The binder covered a largely helical face of a Paracoccaceae thioesterase, together with the edge of a neighbouring strand. It was a 72-residue minibinder with three helices and a strand of its own.

Target sequence: MDLWRELNNGRTLSIYDMGRLPMARRSGLLAILKRKGWGLTIAGSSVRYRKRIRVFDKIEMRSRALCAEARFMYLEQSMWVKGTCAGHALYRTAVTNADGLVPIENLRAELNPNTPLPPIPEWVAAWITAEDLRPWPPMQDTP

Starting binder: NEEVEEFVEANIPLYPDLSPEEKEVIREVFRIALLRAMREFEANRSGPPDGEVTVRFDLKELIEEVERRRRQ

Structure prediction before any mutation:
């Protein structure tokens, strides 16, 4: 299998990553991260695969910020091919510094201090609840 | 574009099994794709800064372009 097939068949997550950069730049997030010395990391994700993406497909990636909570920001992205949705992803992201997690309140003070937090959609709230129940470290239960 | 380069380098570790030459192809594919996406977004700028963003990718064209450049 040649290089372009591996990028296309096994690496759709990199396509999602590429779609997020314009949004992060437009919102002013990148400038704040650089000024404050903060990092941005993916803390978790939920991805739906509905249609295979091929190297010959022309992909339209739609991305938007969705909601936030004390420790995480959430964004969603969808991939479209010929007007049909091929996939959808929810990303849980965190802001970090040398000491660990930076509360989202601190980011919002720099970015949108007077804008209220949008409500968390029910499906995201359910996902957050499921993640809270998910054990860490995993697979430590005994019969 | 410093943000683009930082993004590209952050994504290379996701491909540990690729040769150095293959990694260079991927770097250039990502760089070109991101620069085009940023130009397209800026050319069609509308709405609030936190609104939905749409970008378009043609991976075959990008890979072929990078391979063509490397043969020159």
């Amino acid at each position: 299998m040649d290089l372009w097939r591996e990028l296309n068949n096994g690496r759709t997550l990199s396509i999602y990553d590429m779609g997020r950069l314009p949004m992060a730049r437009r919102s002013g997030l990148l400038a704040i991260l650089k000024r404050k010395g903060w990092g941005l990391t993916i803390a978790g994700s939920s991805v739906r695969y509905r249609k295979r993406i091929r190297v010959f497909d022309k992909i339209e990636m739609r991305s938007r910020a969705l909601c936030a909570e004390a420790r995480f920001m959430y964004l969603e992205q969808s991939m479209w091919v010929k007007g049909t949705c091929a996939g959808h992803a929810l990303y849980r992201t965190a802001v970090t510094n040398a000491d660990g997690l930076v509360p989202i309140e601190n980011l919002r003070a720099e970015l949108n201090p007077n804008t209220p937090l949008p409500p968390i959609p029910e499906w995201v709230a359910a996902w957050i609840t499921a993640e809270d129940l998910r054990p860490w470290p995993p697979m430590q239960d005994t019969p | 574009n410093e943000e683009v380069e930082e993004f590209v380098e952050a994504n290379i570790p996701l491909y540990p099994d690729l040769s150095p030459e293959e990694k260079e192809v991927i770097r250039e594919v990502f760089r070109i794709a991101l620069l085009r996406a940023m130009r397209e977004f800026e050319a069609n700028r509308s709405g609030p800064p936190d609104g939905e963003v749409t970008v378009r990718f043609d991976l075959k064209e990008l890979i072929e372009e990078v391979e063509r450049r490397r043969r020159q």

The structures and all effects on binding were computed predictions, not measurements. Each design was made from, and compared with, the best so far, called the baseline.

## Design 1: binder positions 15, 52, 56 and 59

With p.Tyr15Phe + p.Glu52Ser + p.Arg56His + p.Leu59Phe installed, the binder was predicted to be far superior, and it became the baseline. On helix 3, Leu59 had touched only target Ile15, whereas Phe59 also reached target Met18 and Ile59. Phe15 gave up a hydrogen bond to target Ser14, His56 lost the salt bridge to target Glu60, and Ser52 stayed against target Arg64. Fuller coverage of a hydrophobic patch plausibly outweighed the polar losses, though no swap was isolated.

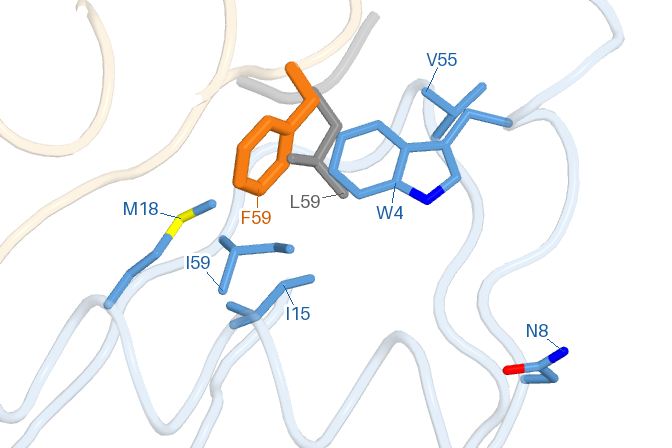
The p.Leu59Phe swap beside target Ile15, Met18 and Ile59, with the old side chain gray, the new one orange and target residues blue. In every panel, a dashed line is a polar contact in that particular model; the text counts only contacts that most of the models share.

## Design 2: positions 3, 38, 54 and 59

Here's what p.Glu3Gln + p.Met38Ile + p.Thr54Ser + p.Phe59Tyr did: it lowered predicted affinity sharply, so the baseline stayed. Tyr59 lost target Met18, perhaps because a hydroxyl suited that nonpolar patch poorly. Gln3 and Ile38 both lost target Leu21, and a backbone hydrogen bond to target Val55 disappeared. New hydrogen bonds from Gln3 to target Arg25 and Ser54 to target Glu60 evidently did not compensate.

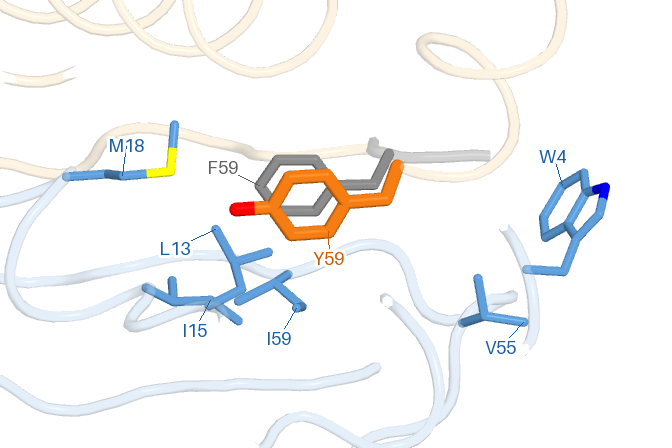
The p.Phe59Tyr swap near target Ile15, Met18 and Ile59.

## Design 3: position 41

When p.Phe41Ala was applied, modelled binding strengthened, giving a new baseline. The helix 2 ring had lain against target Pro22, Met23 and Arg26, and alanine kept only the backbone hydrogen bond to that arginine. However, binder Arg45 now bonded to the backbone of target Arg26, and binder Val53 packed against the same residue. I suspect the ring had kept its neighbours from settling there.

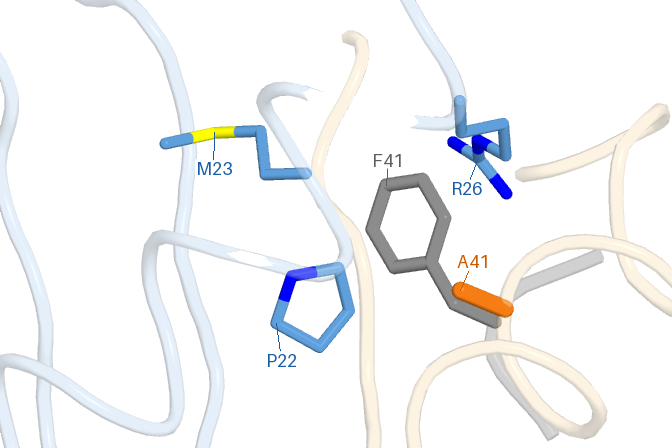
The p.Phe41Ala swap beside target Pro22, Met23 and Arg26.

## Design 4: position 44

Once p.Asn44Asp was introduced, the binder was predicted to be neither tighter nor weaker, and the swap was not kept. Both residues, on helix 2, made a backbone hydrogen bond with target Arg26. The added negative charge formed no salt bridge, consistent with the side chain mattering little.

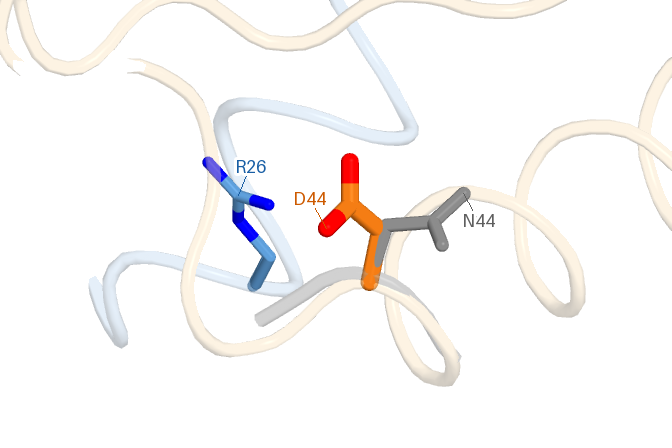
The p.Asn44Asp swap beside target Arg26.

## Design 5: positions 7, 18, 30 and 45

My read on p.Phe7Leu + p.Leu18Ile + p.Phe30His + p.Arg45Lys was probably no real difference in predicted affinity, and the baseline stood. Leu7 traded target Met18 for Leu21, while His30 kept target Met18 but lost target Leu7. Ile18 and Lys45 only grazed target Leu3 and Arg26, respectively. New packing of binder Ile26 and Val29 against target Trp4 may have offset these losses.

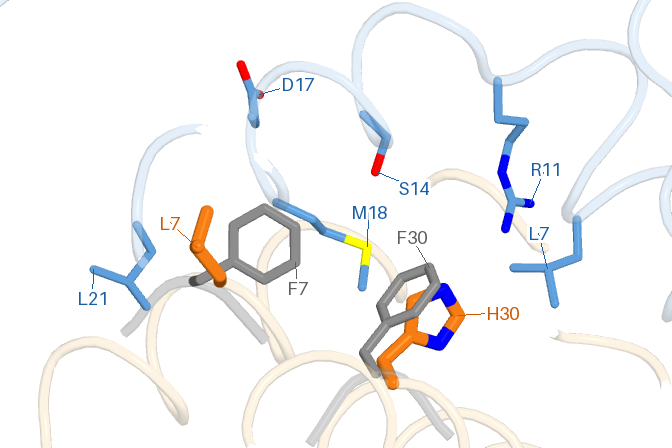
The p.Phe7Leu and p.Phe30His swaps near target Leu7, Asp17, Met18 and Leu21.

## Design 6: positions 26, 37, 41 and 64

Given p.Ile26Val + p.Ala37Gly + p.Ala41Glu + p.Glu64Lys, expected binding was diminished, and the design was dropped. Glu41 pressed against target Pro22 and Arg26, while binder Asn44 and Arg45 lost their hydrogen bonds to that arginine, suggesting renewed crowding. The shorter Val26 no longer reached target Leu7, and Lys64 left target Trp4. Gly37 remained marginal at the interface but may have destabilised helix 2.

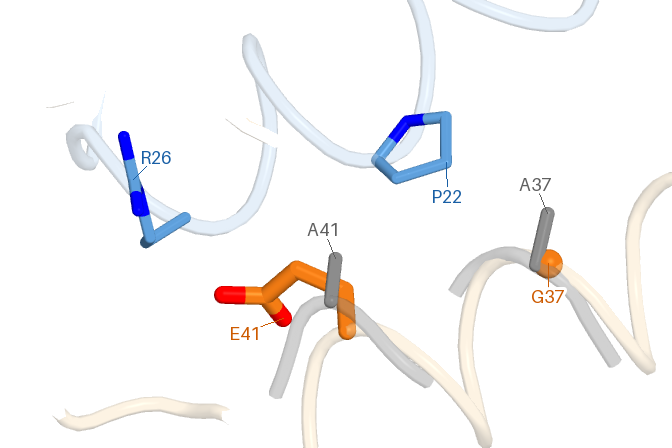
The p.Ala41Glu and p.Ala37Gly swaps beside target Pro22 and Arg26.

## Design 7: positions 14, 18, 37 and 57

With p.Leu14Gln + p.Leu18Tyr + p.Ala37Val + p.Phe57Trp installed, the binder was predicted to be inferior and was set aside. On the strand, Trp57 kept its backbone pairing but exchanged packing on target Met61 for Ile59, perhaps fitting the site less well. Gln14 traded packing on target Arg11 for a hydrogen bond to target Ser14, and Tyr18 shifted from target Leu3 to Met1. Val37 gained firmer contact with target Pro22.

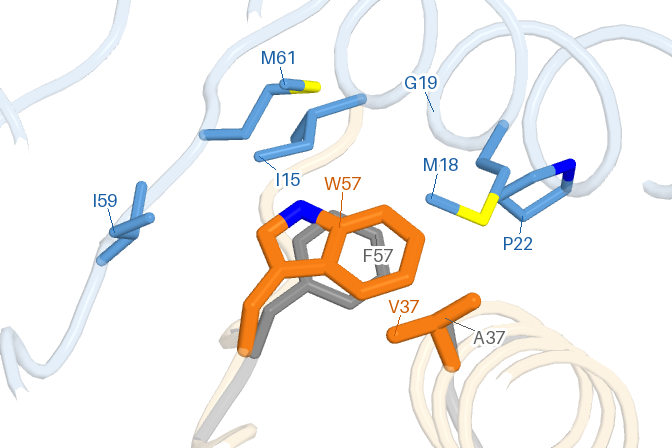
The p.Phe57Trp and p.Ala37Val swaps near target Met18, Pro22, Ile59 and Met61.

## Design 8: positions 1, 14 and 53

The effect of p.Asn1Gln + p.Leu14Ala + p.Val53His was to lower computed affinity, leaving the baseline in place. Gln1 and His53 preserved their predecessors' contacts, but Ala14, on helix 1, was too short to pack against target Arg11. The binder also lost contacts with target Arg64 and a hydrogen bond to target Glu60, so the pairing region may have been disturbed.

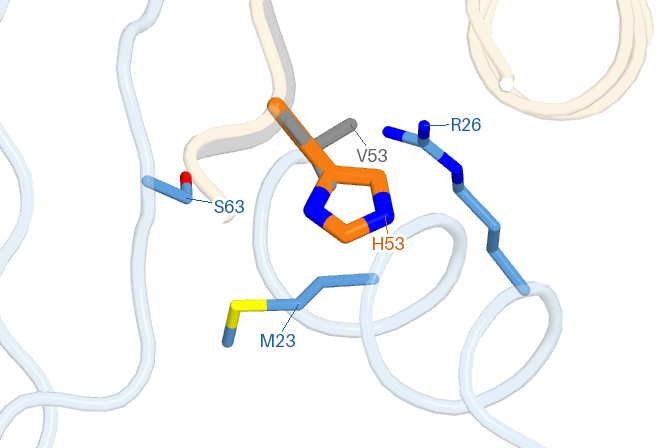
The p.Val53His swap beside target Met23, Arg26 and Ser63.

## Design 9: positions 15, 18, 34 and 59

When p.Phe15Gln + p.Leu18Ile + p.Leu34Phe + p.Phe59Leu was applied, modelled binding weakened, and nothing was retained. Leu59 withdrew from target Ile15, Met18 and Ile59. In the loop after helix 1, Gln15 and Ile18 lost stable contact altogether, and Phe34 lost target Leu21. So much lost nonpolar packing probably outweighed helix 2's new contacts with target Trp4.

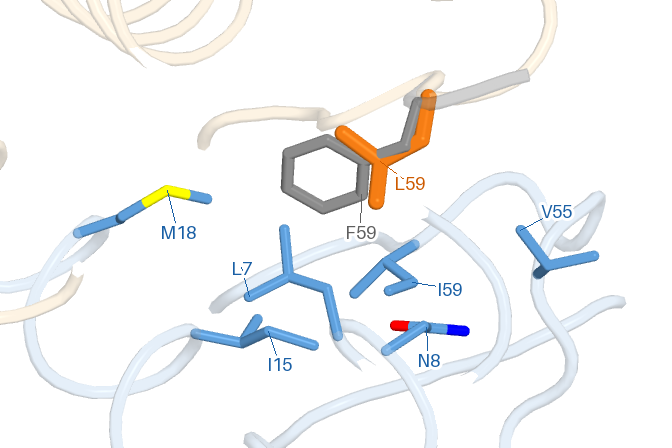
The p.Phe59Leu swap near target Ile15, Met18 and Ile59.

## Design 10: positions 14, 30, 41 and 45

Once p.Leu14Asn + p.Phe30Ala + p.Ala41Leu + p.Arg45Asn was introduced, the binder was predicted to be weaker, and the baseline held. Ala30 left target Leu7 and hardly reached target Met18, while Asn14 stopped packing against target Arg11. Leu41 put bulk back against target Pro22 and Arg26, and Asn45 lacked the hydrogen bond to the latter's backbone. Any of these could have contributed.

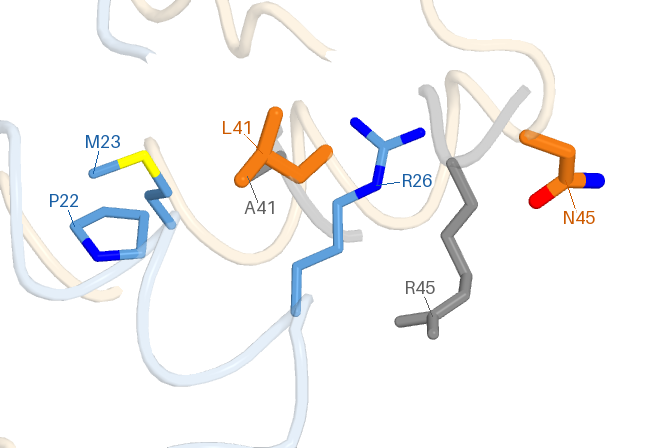
The p.Ala41Leu and p.Arg45Asn swaps beside target Pro22, Met23 and Arg26.

## Design 11: positions 15, 22, 25 and 63

I read p.Phe15Tyr + p.Glu22Lys + p.Val25Ile + p.Ile63Leu as probably making no real difference to modelled affinity, and it was not adopted. Ile25 still covered target Leu3, and Leu63 added that residue to its contacts with target Trp4 and Leu7. Lys22 loosened, and Tyr15 moved from target Leu7 and Arg11 toward Gly10. The target's first helix seemed to accept these similar hydrophobic shapes.

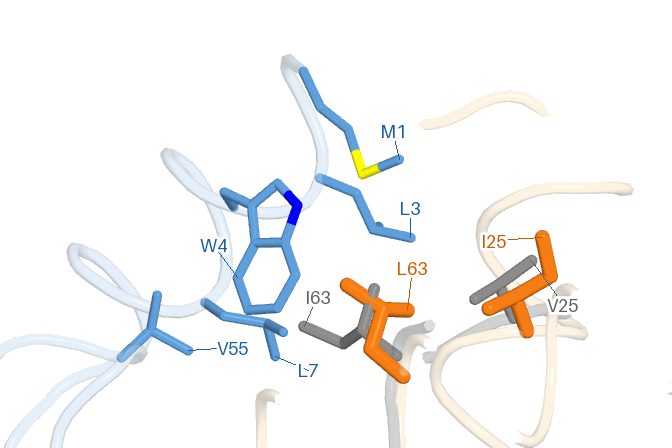
The p.Ile63Leu and p.Val25Ile swaps near target Leu3, Trp4 and Leu7.

## Design 12: positions 22, 34, 50 and 57

Given p.Glu22Asp + p.Leu34Phe + p.Asp50Phe + p.Phe57Tyr, predicted binding was reduced, so the baseline remained. Tyr57 hydrogen-bonded to the backbone of target Met18 but lost target Ile15 and Gly19, suggesting the hydroxyl displaced the ring. In the loop before the strand, Phe50 gave up a salt bridge with target Arg64 for packing on target Ala65 and Leu111. Asp22 and Phe34 kept the old partners.

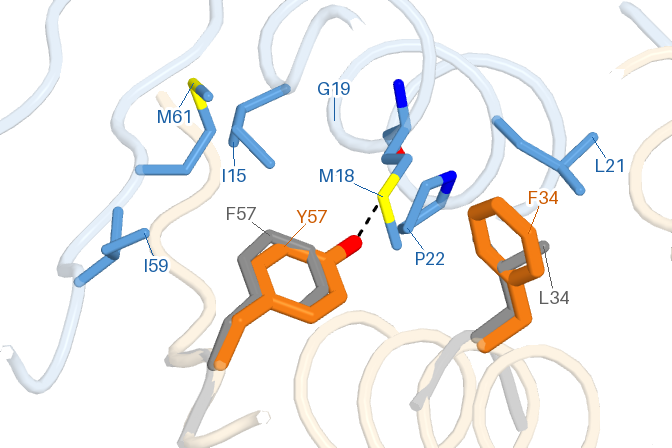
The p.Phe57Tyr and p.Leu34Phe swaps near target Ile15, Met18, Gly19 and Leu21.

## Design 13: position 53

With p.Val53Thr installed, the binder was predicted to be equivalent, and valine stayed. Threonine, similarly branched and strand-friendly, preserved packing on target Met23 and Arg26 and backbone pairing with target Ser63. Its added hydrogen bond to target Arg26 brought no evident gain, perhaps because it merely replaced bonds to water.

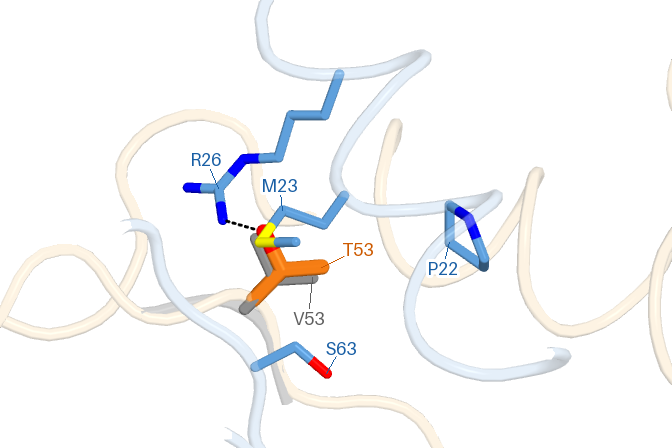
The p.Val53Thr swap beside target Met23, Arg26 and Ser63.

## Design 14: positions 3, 17, 41 and 59

Here's what p.Glu3Gln + p.Asp17Glu + p.Ala41Ser + p.Phe59Tyr did: it lowered expected affinity, and it was discarded. Tyr59 lost target Ile59, and nearby binder Phe57 lost target Ile15, again suggesting a disturbed hydrophobic patch. Gln3 lost target Leu21 and the salt bridge to target Arg25, Ser41 lost the backbone bond to target Arg26, and Glu17 made no lasting contact. Gln3 and Tyr59 had also appeared together in design 2, so their effects could not be separated.

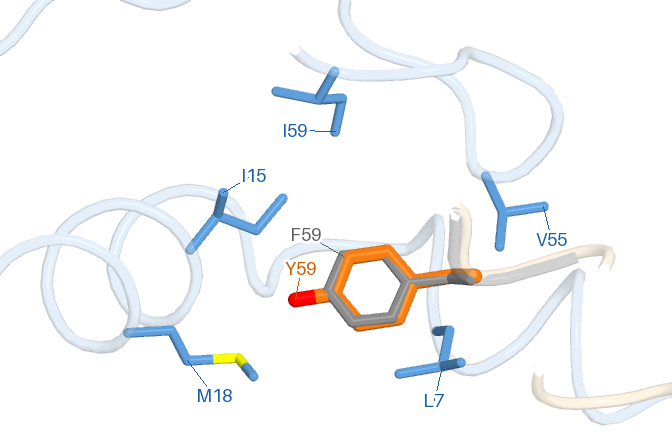
The p.Phe59Tyr swap near target Ile15, Met18 and Ile59.

## Design 15: positions 30, 53 and 64

When p.Phe30Tyr + p.Val53Met + p.Glu64Phe was applied, modelled binding persisted essentially unchanged, as did the baseline. Tyr30 kept target Met18 but lost target Leu7, Met53 additionally reached target Pro22, and Phe64 lay against target Trp4 as glutamate had. With the strand still paired, small gains and losses may have cancelled.

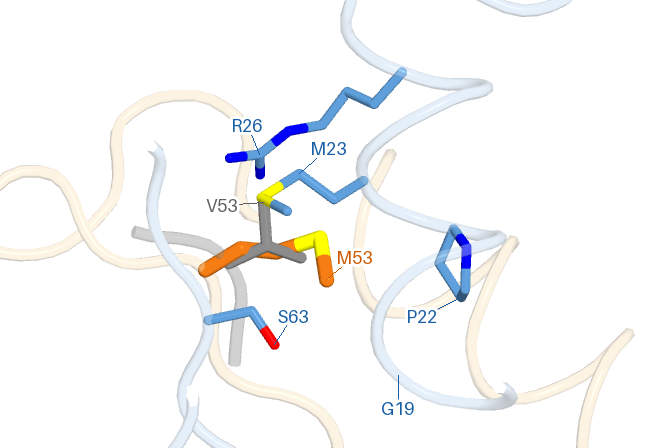
The p.Val53Met swap beside target Pro22, Met23, Arg26 and Ser63.

## Design 16: position 7

Once p.Phe7Ile was introduced, predicted binding was neither tighter nor weaker, and phenylalanine stayed. On helix 1, Ile7 kept target Asp17 but lost target Met18. As in design 5, the ring looked dispensable, perhaps because other binder residues already covered that methionine.

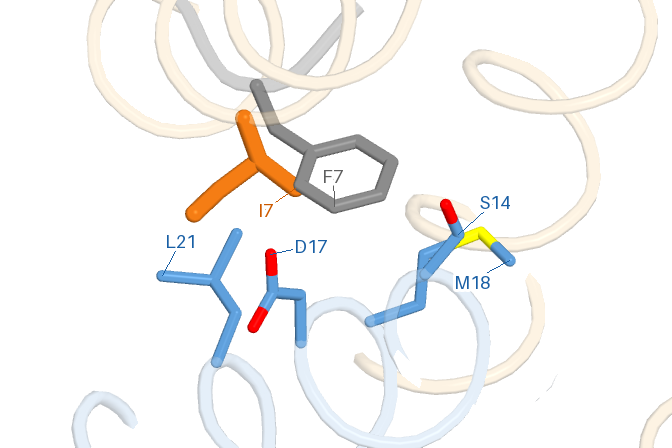
The p.Phe7Ile swap near target Asp17, Met18 and Leu21.

## Design 17: positions 10, 11 and 26

My read on p.Ala10Arg + p.Asn11Leu + p.Ile26Leu was a probable gain in predicted affinity, and it became the baseline. On helix 1, Asn11 had hydrogen-bonded to target Ser14, whereas Leu11 packed against target Met18. Leu26 kept target Leu3 and Leu7, and position 10 had no persistent contact before or after. Extra burial of the methionine was a plausible explanation, though Leu11 was never tested alone.

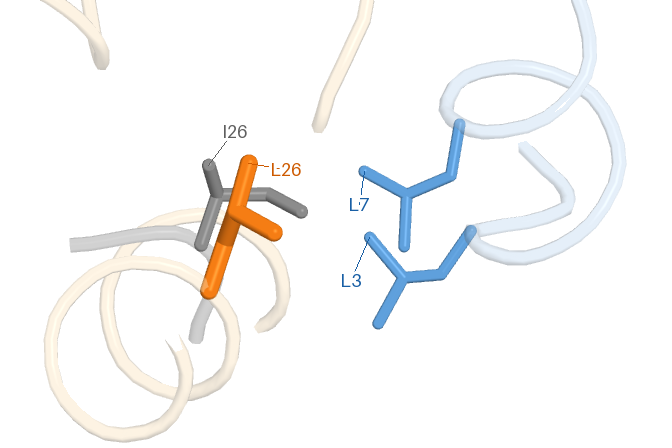
The p.Ile26Leu swap beside target Leu3 and Leu7.

## What the target wants

Design 17, carrying the swaps from designs 1 and 3, was the best overall. It was predicted to bind far better than the start, with a confidently modelled interface.

Final binder: NEEVEEFVERLIPLFPDLSPEEKEVLREVFRIALLRAMREAEANRSGPPDGSVTVHFDFKELIEEVERRRRQ

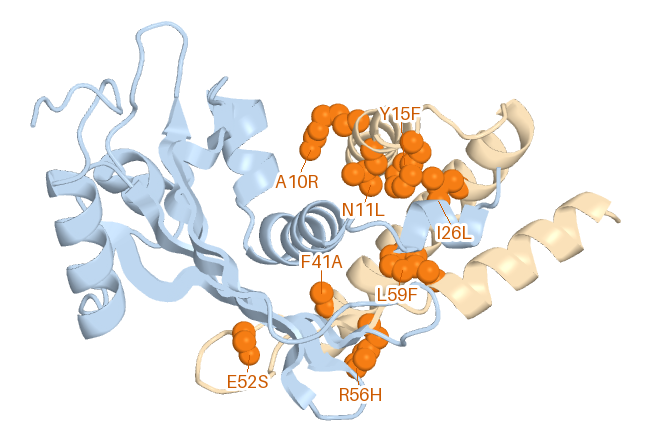
The final complex, with the target pale blue, the binder pale orange and side chains that differ from the start shown as orange spheres.

The predictions favored nonpolar cover around target Ile15 and Met18: phenylalanine at binder positions 57 and 59, leucine at 11 and 34, and a ring at 30. They also favored hydrophobic residues at binder 25, 26 and 63 against the target's first helix, with Leu14 and an aromatic residue at 15 nearby. Binder positions 53, 55 and 57 paired their backbones with target Ser63, Met61 and Ile59, and position 53 tolerated valine, threonine or methionine.

The clearest single preference was alanine over phenylalanine at binder 41, apparently leaving room around target Arg26. Designs with anything larger there fared worse, as did those replacing binder Leu14, Leu34, Phe57 or Phe59, though those losses all involved several swaps at once. Adding a charge or hydrogen bond beside target Arg26 brought no predicted gain on its own.